How can a binder cover a surface where hydrophobic side chains lie among charged ones, without leaving the charges stripped of water and unpaired? The site considered here, on a bacterial phage-related protein, poses this problem to a nanobody. Every structure and outcome that follows is computed, and none is measured.

Target sequence: MTDSKPVEFRGNSLDDLRAFPLSARREAGHQLDQVQSGQEPDDWKPMNTVGQGVKEIRIRDAAGAFRVIYVAKFADAVYVRHCFKKKTEKRPAKLIWTWLPSVTVTC

Starting nanobody: QVQLVESGGGLVQAEGSLRLSCLVSGDTFSDGAVGWYRQAPGKQREFVARIDYYGTPEYADSVRGRFTISKDNSKKTLYLQMGSLQPEDTAVYYCRLNFFFFYWGQGTQVTVSS

Predicted structure:
Amino acid sequence: MTDSKPVEFRGNSLDDLRAFPLSARREAGHQLDQVQSGQEPDDWKPMNTVGQGVKEIRIRDAAGAFRVIYVAKFADAVYVRHCFKKKTEKRPAKLIWTWLPSVTVTC
Amino acid sequence: QVQLVESGGGLVQAEGSLRLSCLVSGDTFSDGAVGWYRQAPGKQREFVARIDYYGTPEYADSVRGRFTISKDNSKKTLYLQMGSLQPEDTAVYYCRLNFFFFYWGQGTQVTVSS
């Protein structure tokens, strides 16, 4: 039987993960367990602009959308770099500015 | 902060039964994957059984059908019901919690005599 890799947390990622609501923490644990065993998460996307081999675990929860940014290409560990709740969709503050020129043109 | 304490080991005759318990301190028991490993003298530690993050049991082929893993979240206790025990089941049995890190208990000795 092959052993799973451990997780190594970078920066504030462990504290941020511990701040997830219980259901999101449990789901993150489940997905990371799969990654620790050499599998891919159920719902992920590549984050190549952040770095080679960087991936994002996507977690949907009743409390919101959560993300875990990780790299698993190294033999010694799965490195978790960031954990965060995706902010609710908001209209940009500058949208009022963009809307205003549109209104001015029609008027 | 996480401590795991195994109990229930002892000496039992072949074909006998034992129930191991693992009491887990802290608030992570329900959140993590929990399981049992064993190590016989001179051998590597080997997987026995676990319950994953969603409550699904998994077993090593060598124990499937003879051992039953279960847990009680209200008591924060993991159990291993061992039946049809044989001398080759003799080992130190360890409880493990995986909640981002691996946490191990101290082990409990199980000895199966002929």

Residues are numbered sequentially along each chain, not by an antibody scheme. At the start, the nanobody's CDR2 loop lies against the target helix bearing Arg26, Glu27, His30 and Asp33, while CDR3 reaches a hydrophobic patch around target Phe9.

The first candidate carries S30Q in CDR1, where Ser30 only grazes target Arg26. The predicted effect is neutral, and serine stays. Gln30 forms a hydrogen bond to Arg26 involving the backbone, but an added contact need not bring a net gain.

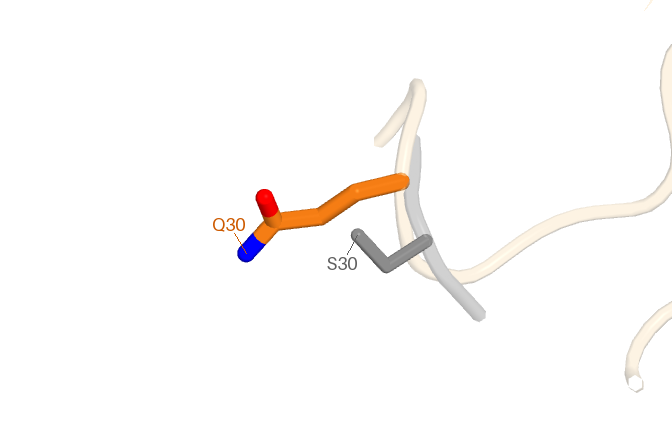
The S30Q site, with no target residue near enough to draw; close-ups show the old side chain in gray, the new in orange and target residues in blue. Dashes in these pictures mark polar contacts in a single prediction; only those that persist from model to model count as bonds in the text.

In CDR2, R50E reverses the charge of an arginine that forms a salt bridge with target Asp33. The change is predicted to impair binding, and the nanobody can no longer be placed reliably. Repulsion between the carboxylates is a likely cause.

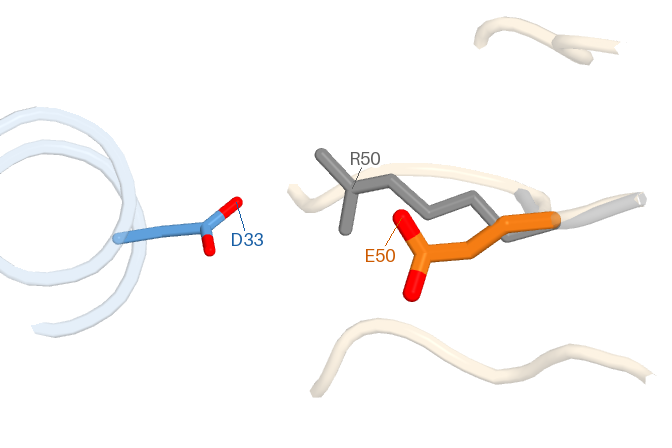
R50E laid onto the earlier pose, beside target Asp33.

Y54G removes a CDR2 side chain that hydrogen-bonds to target Glu27 and rests against His30. This candidate comes out behind in the prediction, with no well-defined binding mode. Glycine can supply neither interaction and may also loosen the loop.

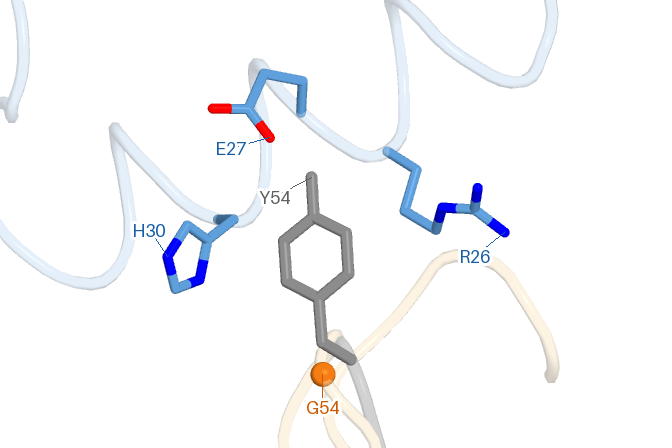
Y54G laid onto the earlier pose, with target Arg26, Glu27 and His30.

Tyr103 in CDR3 just brushes target Arg18, and Y103R makes it positively charged. The change is computed to be unfavorable and leaves the complex uncertain. Facing arginines may repel each other even at the rim of an interface.

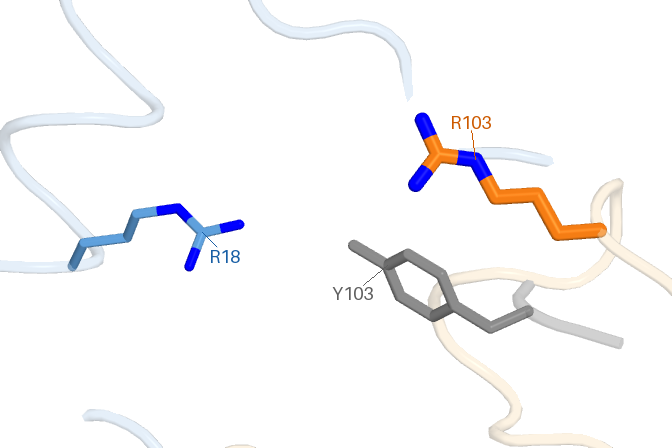
Y103R laid onto the earlier pose, near target Arg18.

N98S shortens a CDR3 asparagine that hydrogen-bonds to target Asp33. The candidate ranks lower and yields no dependable pose. Serine can donate a hydrogen bond, but perhaps lacks the reach.

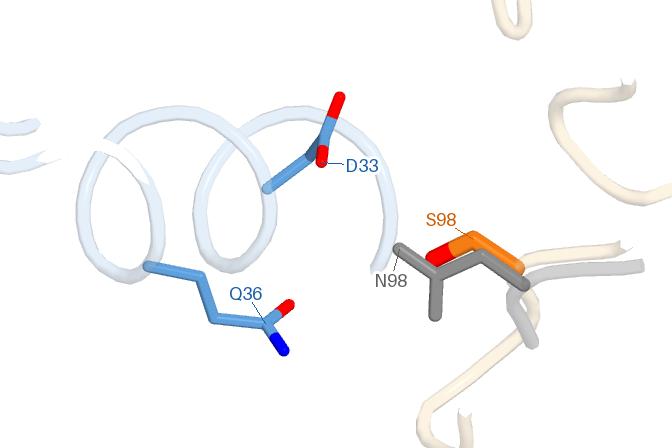
N98S with target Asp33 and Gln36.

N98T offers the same aspartate a threonine in place of the amide. The predicted effect is negative, with the placement again in doubt. Threonine's hydroxyl reaches no farther than serine's, which suggests that polarity is not enough without the amide's geometry.

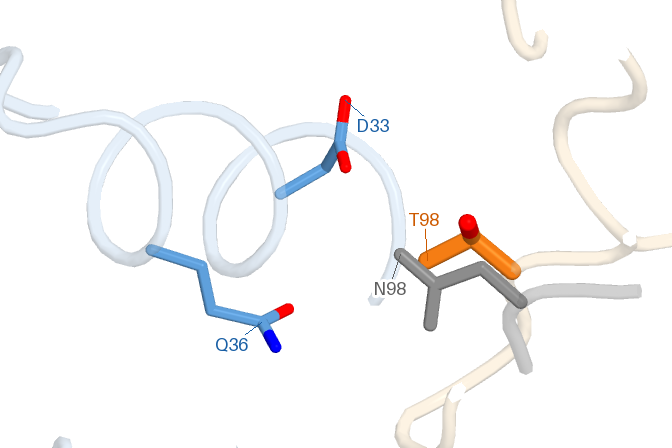
N98T with target Asp33 and Gln36.

Phe100 in CDR3 nestles among target Phe9, Leu17, Gly29 and Leu32, and F100S exchanges its ring for a hydroxyl. This is predicted to impair binding, and no convincing complex emerges. A small polar residue probably leaves the hydrophobic patch uncovered.

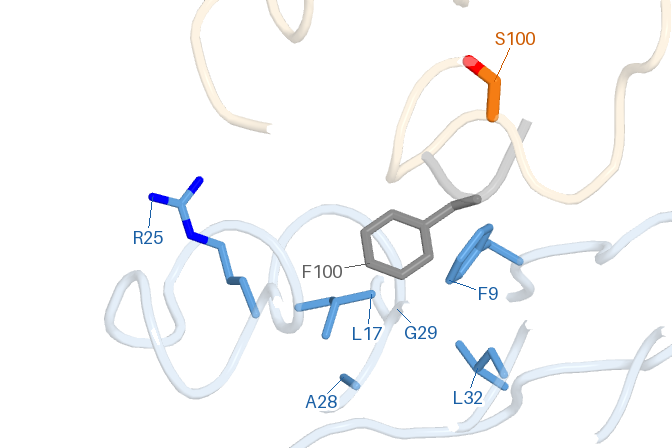
F100S amid target Phe9, Leu17, Gly29 and Leu32.

F100M presents a flexible hydrophobic chain to the same patch. It ranks below the starting design and also lacks a settled pose. Together, the two substitutions suggest that the patch prefers the bulk and flat shape of a ring.

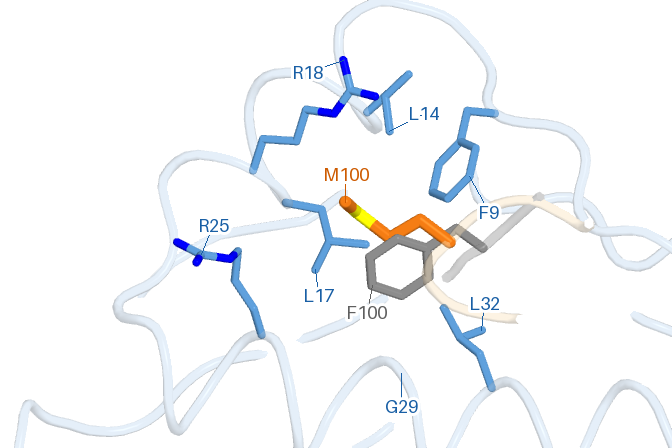
F100M amid target Phe9, Leu14, Leu17 and Leu32.

Y53Q replaces a CDR2 tyrosine lying across target Arg26, Gly29, His30 and Asp33. The candidate comes out far ahead in the prediction and becomes the best design so far. Gln53 keeps contact with Arg26 and His30, while binder Asp52 now meets His30, and binder Phe99 and Phe100 reach target Arg25. The slimmer side chain may let both loops settle more closely against the helix.

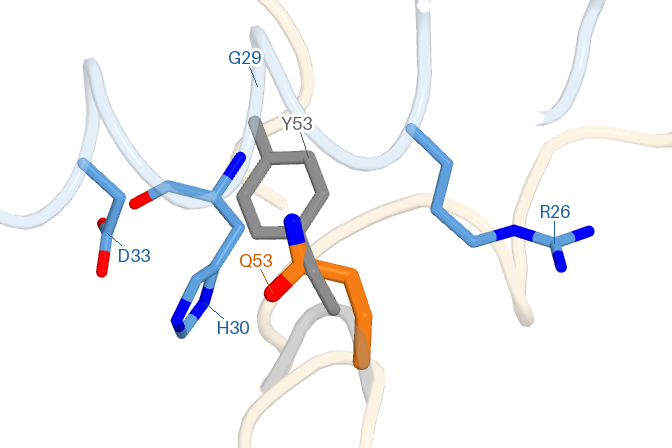
Y53Q with target Arg26, Gly29, His30 and Asp33.

On this background, E58L removes a CDR2 charge that lightly touches target Met1. The predicted effect is positive, and the change is carried forward with Y53Q. Leu58 has no persistent target contact, and the salt bridge from binder Arg50 to Asp33 disappears, so the contacts do not explain the gain.

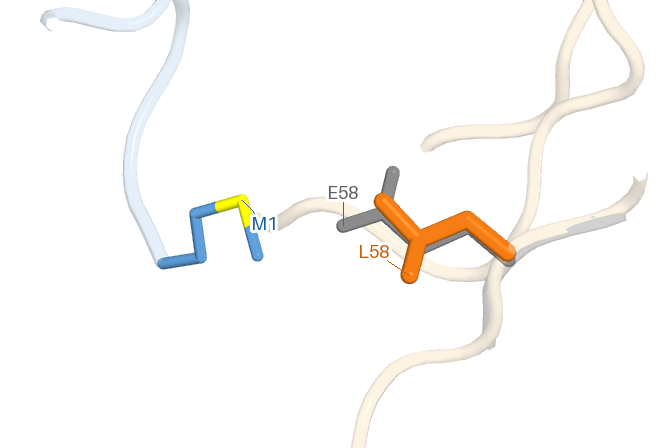
E58L near target Met1.

In the best design so far, Gln53 hydrogen-bonds to the backbone of target Arg26 and leans on His30. Q53R lengthens it and adds a charge. The change is computed to be strongly unfavorable. Arg53 retains both interactions but brings its positive charge close to that of Arg26, a possible cost in this particular setting.

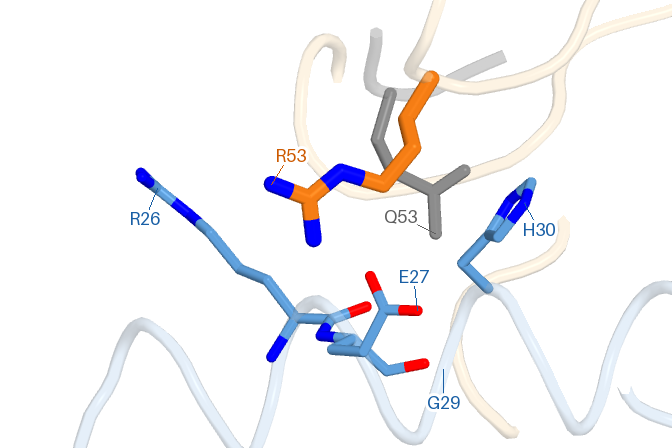
Q53R with target Arg26, Glu27, Gly29 and His30.

Another candidate combines S30W, at the fringe near target Arg26, with F101W in CDR3, where phenylalanine contacts target Phe9 and Leu14. It falls far behind in the prediction, with no trustworthy placement. Either tryptophan could be too bulky, and their effects cannot be separated.

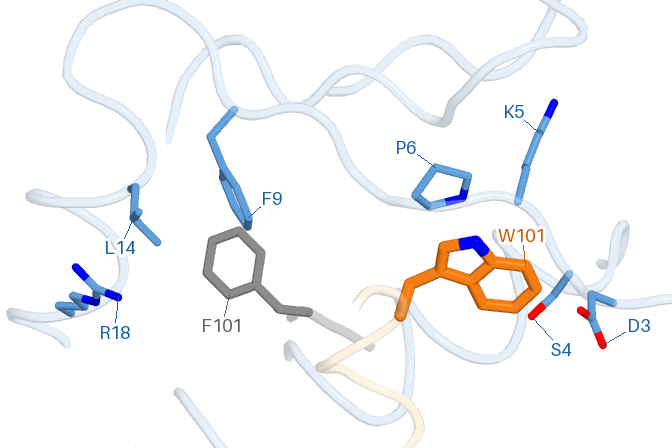
F101W laid onto the earlier pose, with target residues including Pro6, Phe9 and Leu14.

Q53N and F101Y together shorten the glutamine beside target Arg26 and His30 and add a hydroxyl to the ring against Phe9 and Leu14. The pair ranks lower. Asn53 keeps the backbone hydrogen bond but loses His30, and Tyr101 keeps Leu14 but loses Phe9. Binder Phe99 and Phe100 also give up some packing. These losses may outweigh the return of the Arg50 salt bridge, though neither change can be singled out.

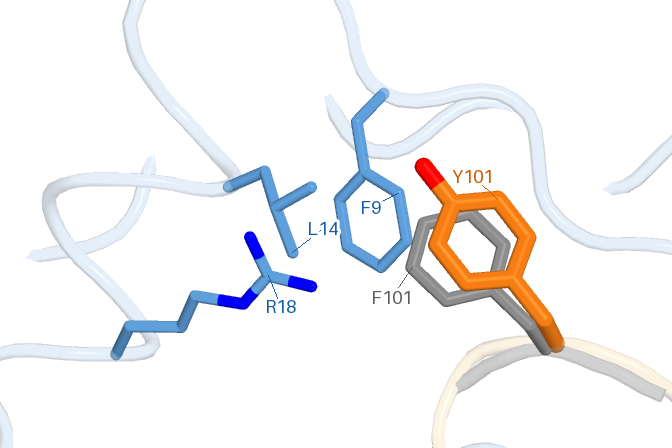
F101Y with target Phe9, Leu14 and Arg18.

P57I alters a CDR2 proline that has no lasting contact with the target. It is predicted to impair binding. Ile57 finds no steady partner either, and binder Arg50 regains its salt bridge, so the contacts offer no explanation. Proline may help to shape the loop.

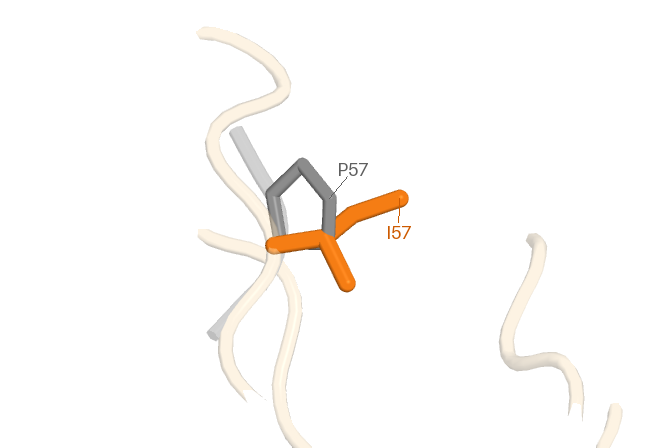
The P57I site, with no target residue near enough to draw.

Binder Asn98 now hydrogen-bonds to target Asp33 and Gln36, and N98L substitutes a nonpolar group of similar size. The predicted effect is strongly negative, and the binding mode becomes unclear. Leucine's side chain cannot make these bonds. Taken with serine and threonine, it suggests that both reach and polarity matter here.

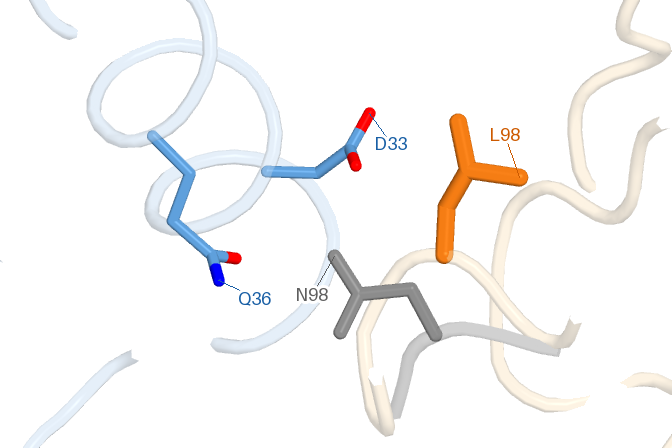
N98L laid onto the earlier pose, with target Asp33 and Gln36.

T28L, at a CDR1 position with no stable target contact, is next combined with Q53R, which again replaces the glutamine touching target Arg26 and His30. This candidate comes out ahead in the prediction, and both changes join E58L in the best design so far. Arg53 lies against His30, still near the charge of Arg26, and binder Arg50 again pairs with Asp33. Since Q53R alone ranks far lower, the reversal depends on T28L. Yet Leu28 has no steady target contact and is never tried alone, so how it acts remains unexplained.

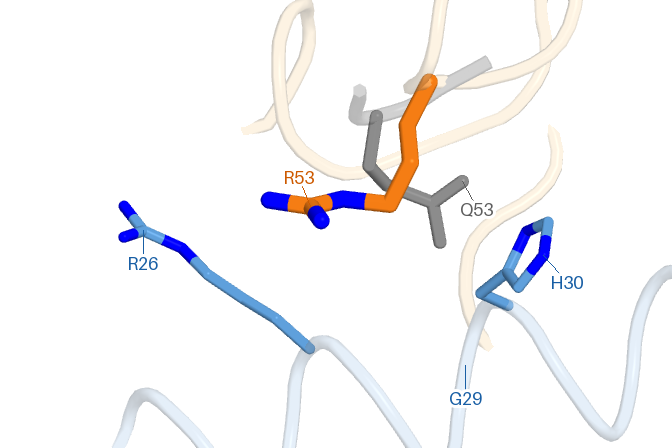
Q53R in the candidate also carrying T28L, with target Arg26, Gly29 and His30.

Y54R puts arginine in place of the tyrosine that engages target Glu27 and His30. The ranking is essentially unchanged, and tyrosine is retained. Arg54 forms salt bridges with target Glu27 and Asp42, and both touches and hydrogen-bonds to His30. The cost of desolvating these charges may cancel their benefit.

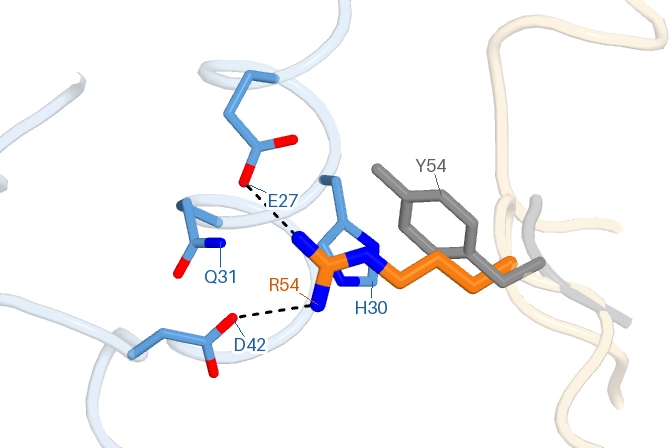
Y54R with target Glu27, His30, Gln31 and Asp42.

R53K keeps the charge of the arginine lying against target His30 and near Arg26. The change is computed to be highly unfavorable. Lys53 still touches His30, so the contacts leave the drop unexplained, but positive charge alone does not appear sufficient.

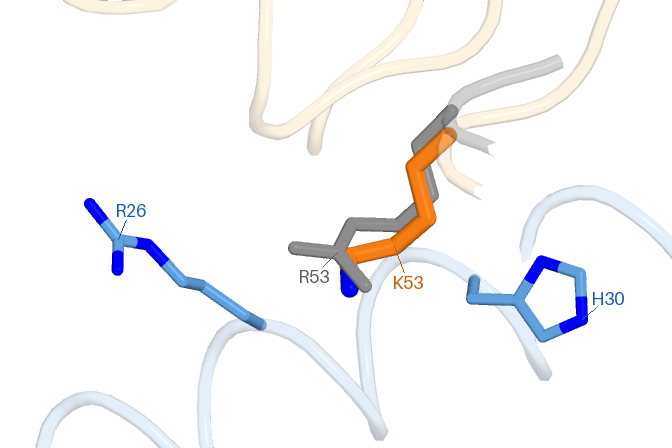
R53K with target Arg26 and His30.

F99N replaces a CDR3 ring that covers target Arg26 and Gly29. It is predicted to impair binding severely. Asn99 makes no sustained contact, and the salt bridges from binder Asp31 to Arg26 and from Arg50 to Asp33 are lost, although binder Arg53 now pairs with Asp33. The ring probably fills the space over the glycine and steadies the neighboring loops.

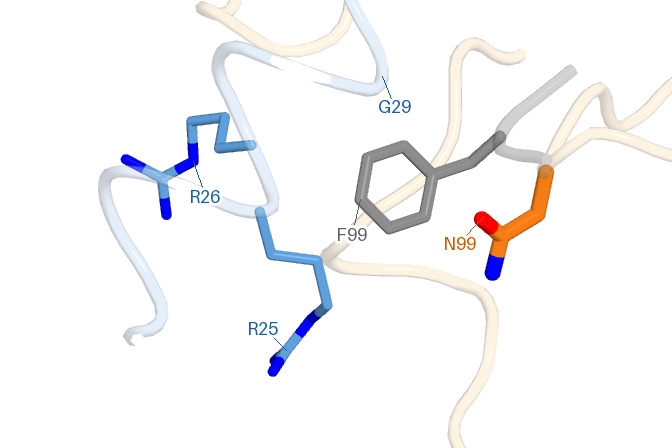
F99N with target Arg25, Arg26 and Gly29.

The best design overall carries T28L, Y53R and E58L. It ranks far higher than the start, and its interface is predicted with confidence.

Final sequence: QVQLVESGGGLVQAEGSLRLSCLVSGDLFSDGAVGWYRQAPGKQREFVARIDRYGTPLYADSVRGRFTISKDNSKKTLYLQMGSLQPEDTAVYYCRLNFFFFYWGQGTQVTVSS

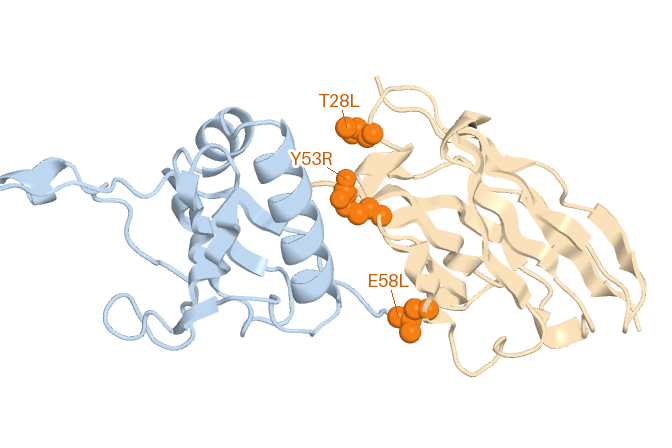
The final complex, with the target pale blue, the binder pale orange and the side chains changed by T28L, Y53R and E58L as orange spheres.

Against this target, the predictions favor an aromatic CDR3, with Phe100 and Phe101 on the hydrophobic patch around target Phe9 and Phe99 over Arg26 and Gly29. Around that core they favor matched polar partners: the amide of binder Asn98 for target Asp33 and Gln36, Arg50 for Asp33, and a long hydrogen-bond donor, tyrosine or arginine, at position 54 for Glu27. Binder Asp31 pairs with target Arg26, though its importance is untested.

Binder position 53 depends on context. Glutamine is preferred to tyrosine, and arginine is favored only alongside Leu28. Leucine is also favored at 58, for no reason visible at the interface. The predictions argue against replacing the rings at 99 and 100 with smaller or flexible groups, giving up the amide at 98, or using lysine at 53, glycine at 54 or isoleucine at 57. They likewise disfavor an acid at 50 facing target Asp33 and an arginine at 103 facing target Arg18.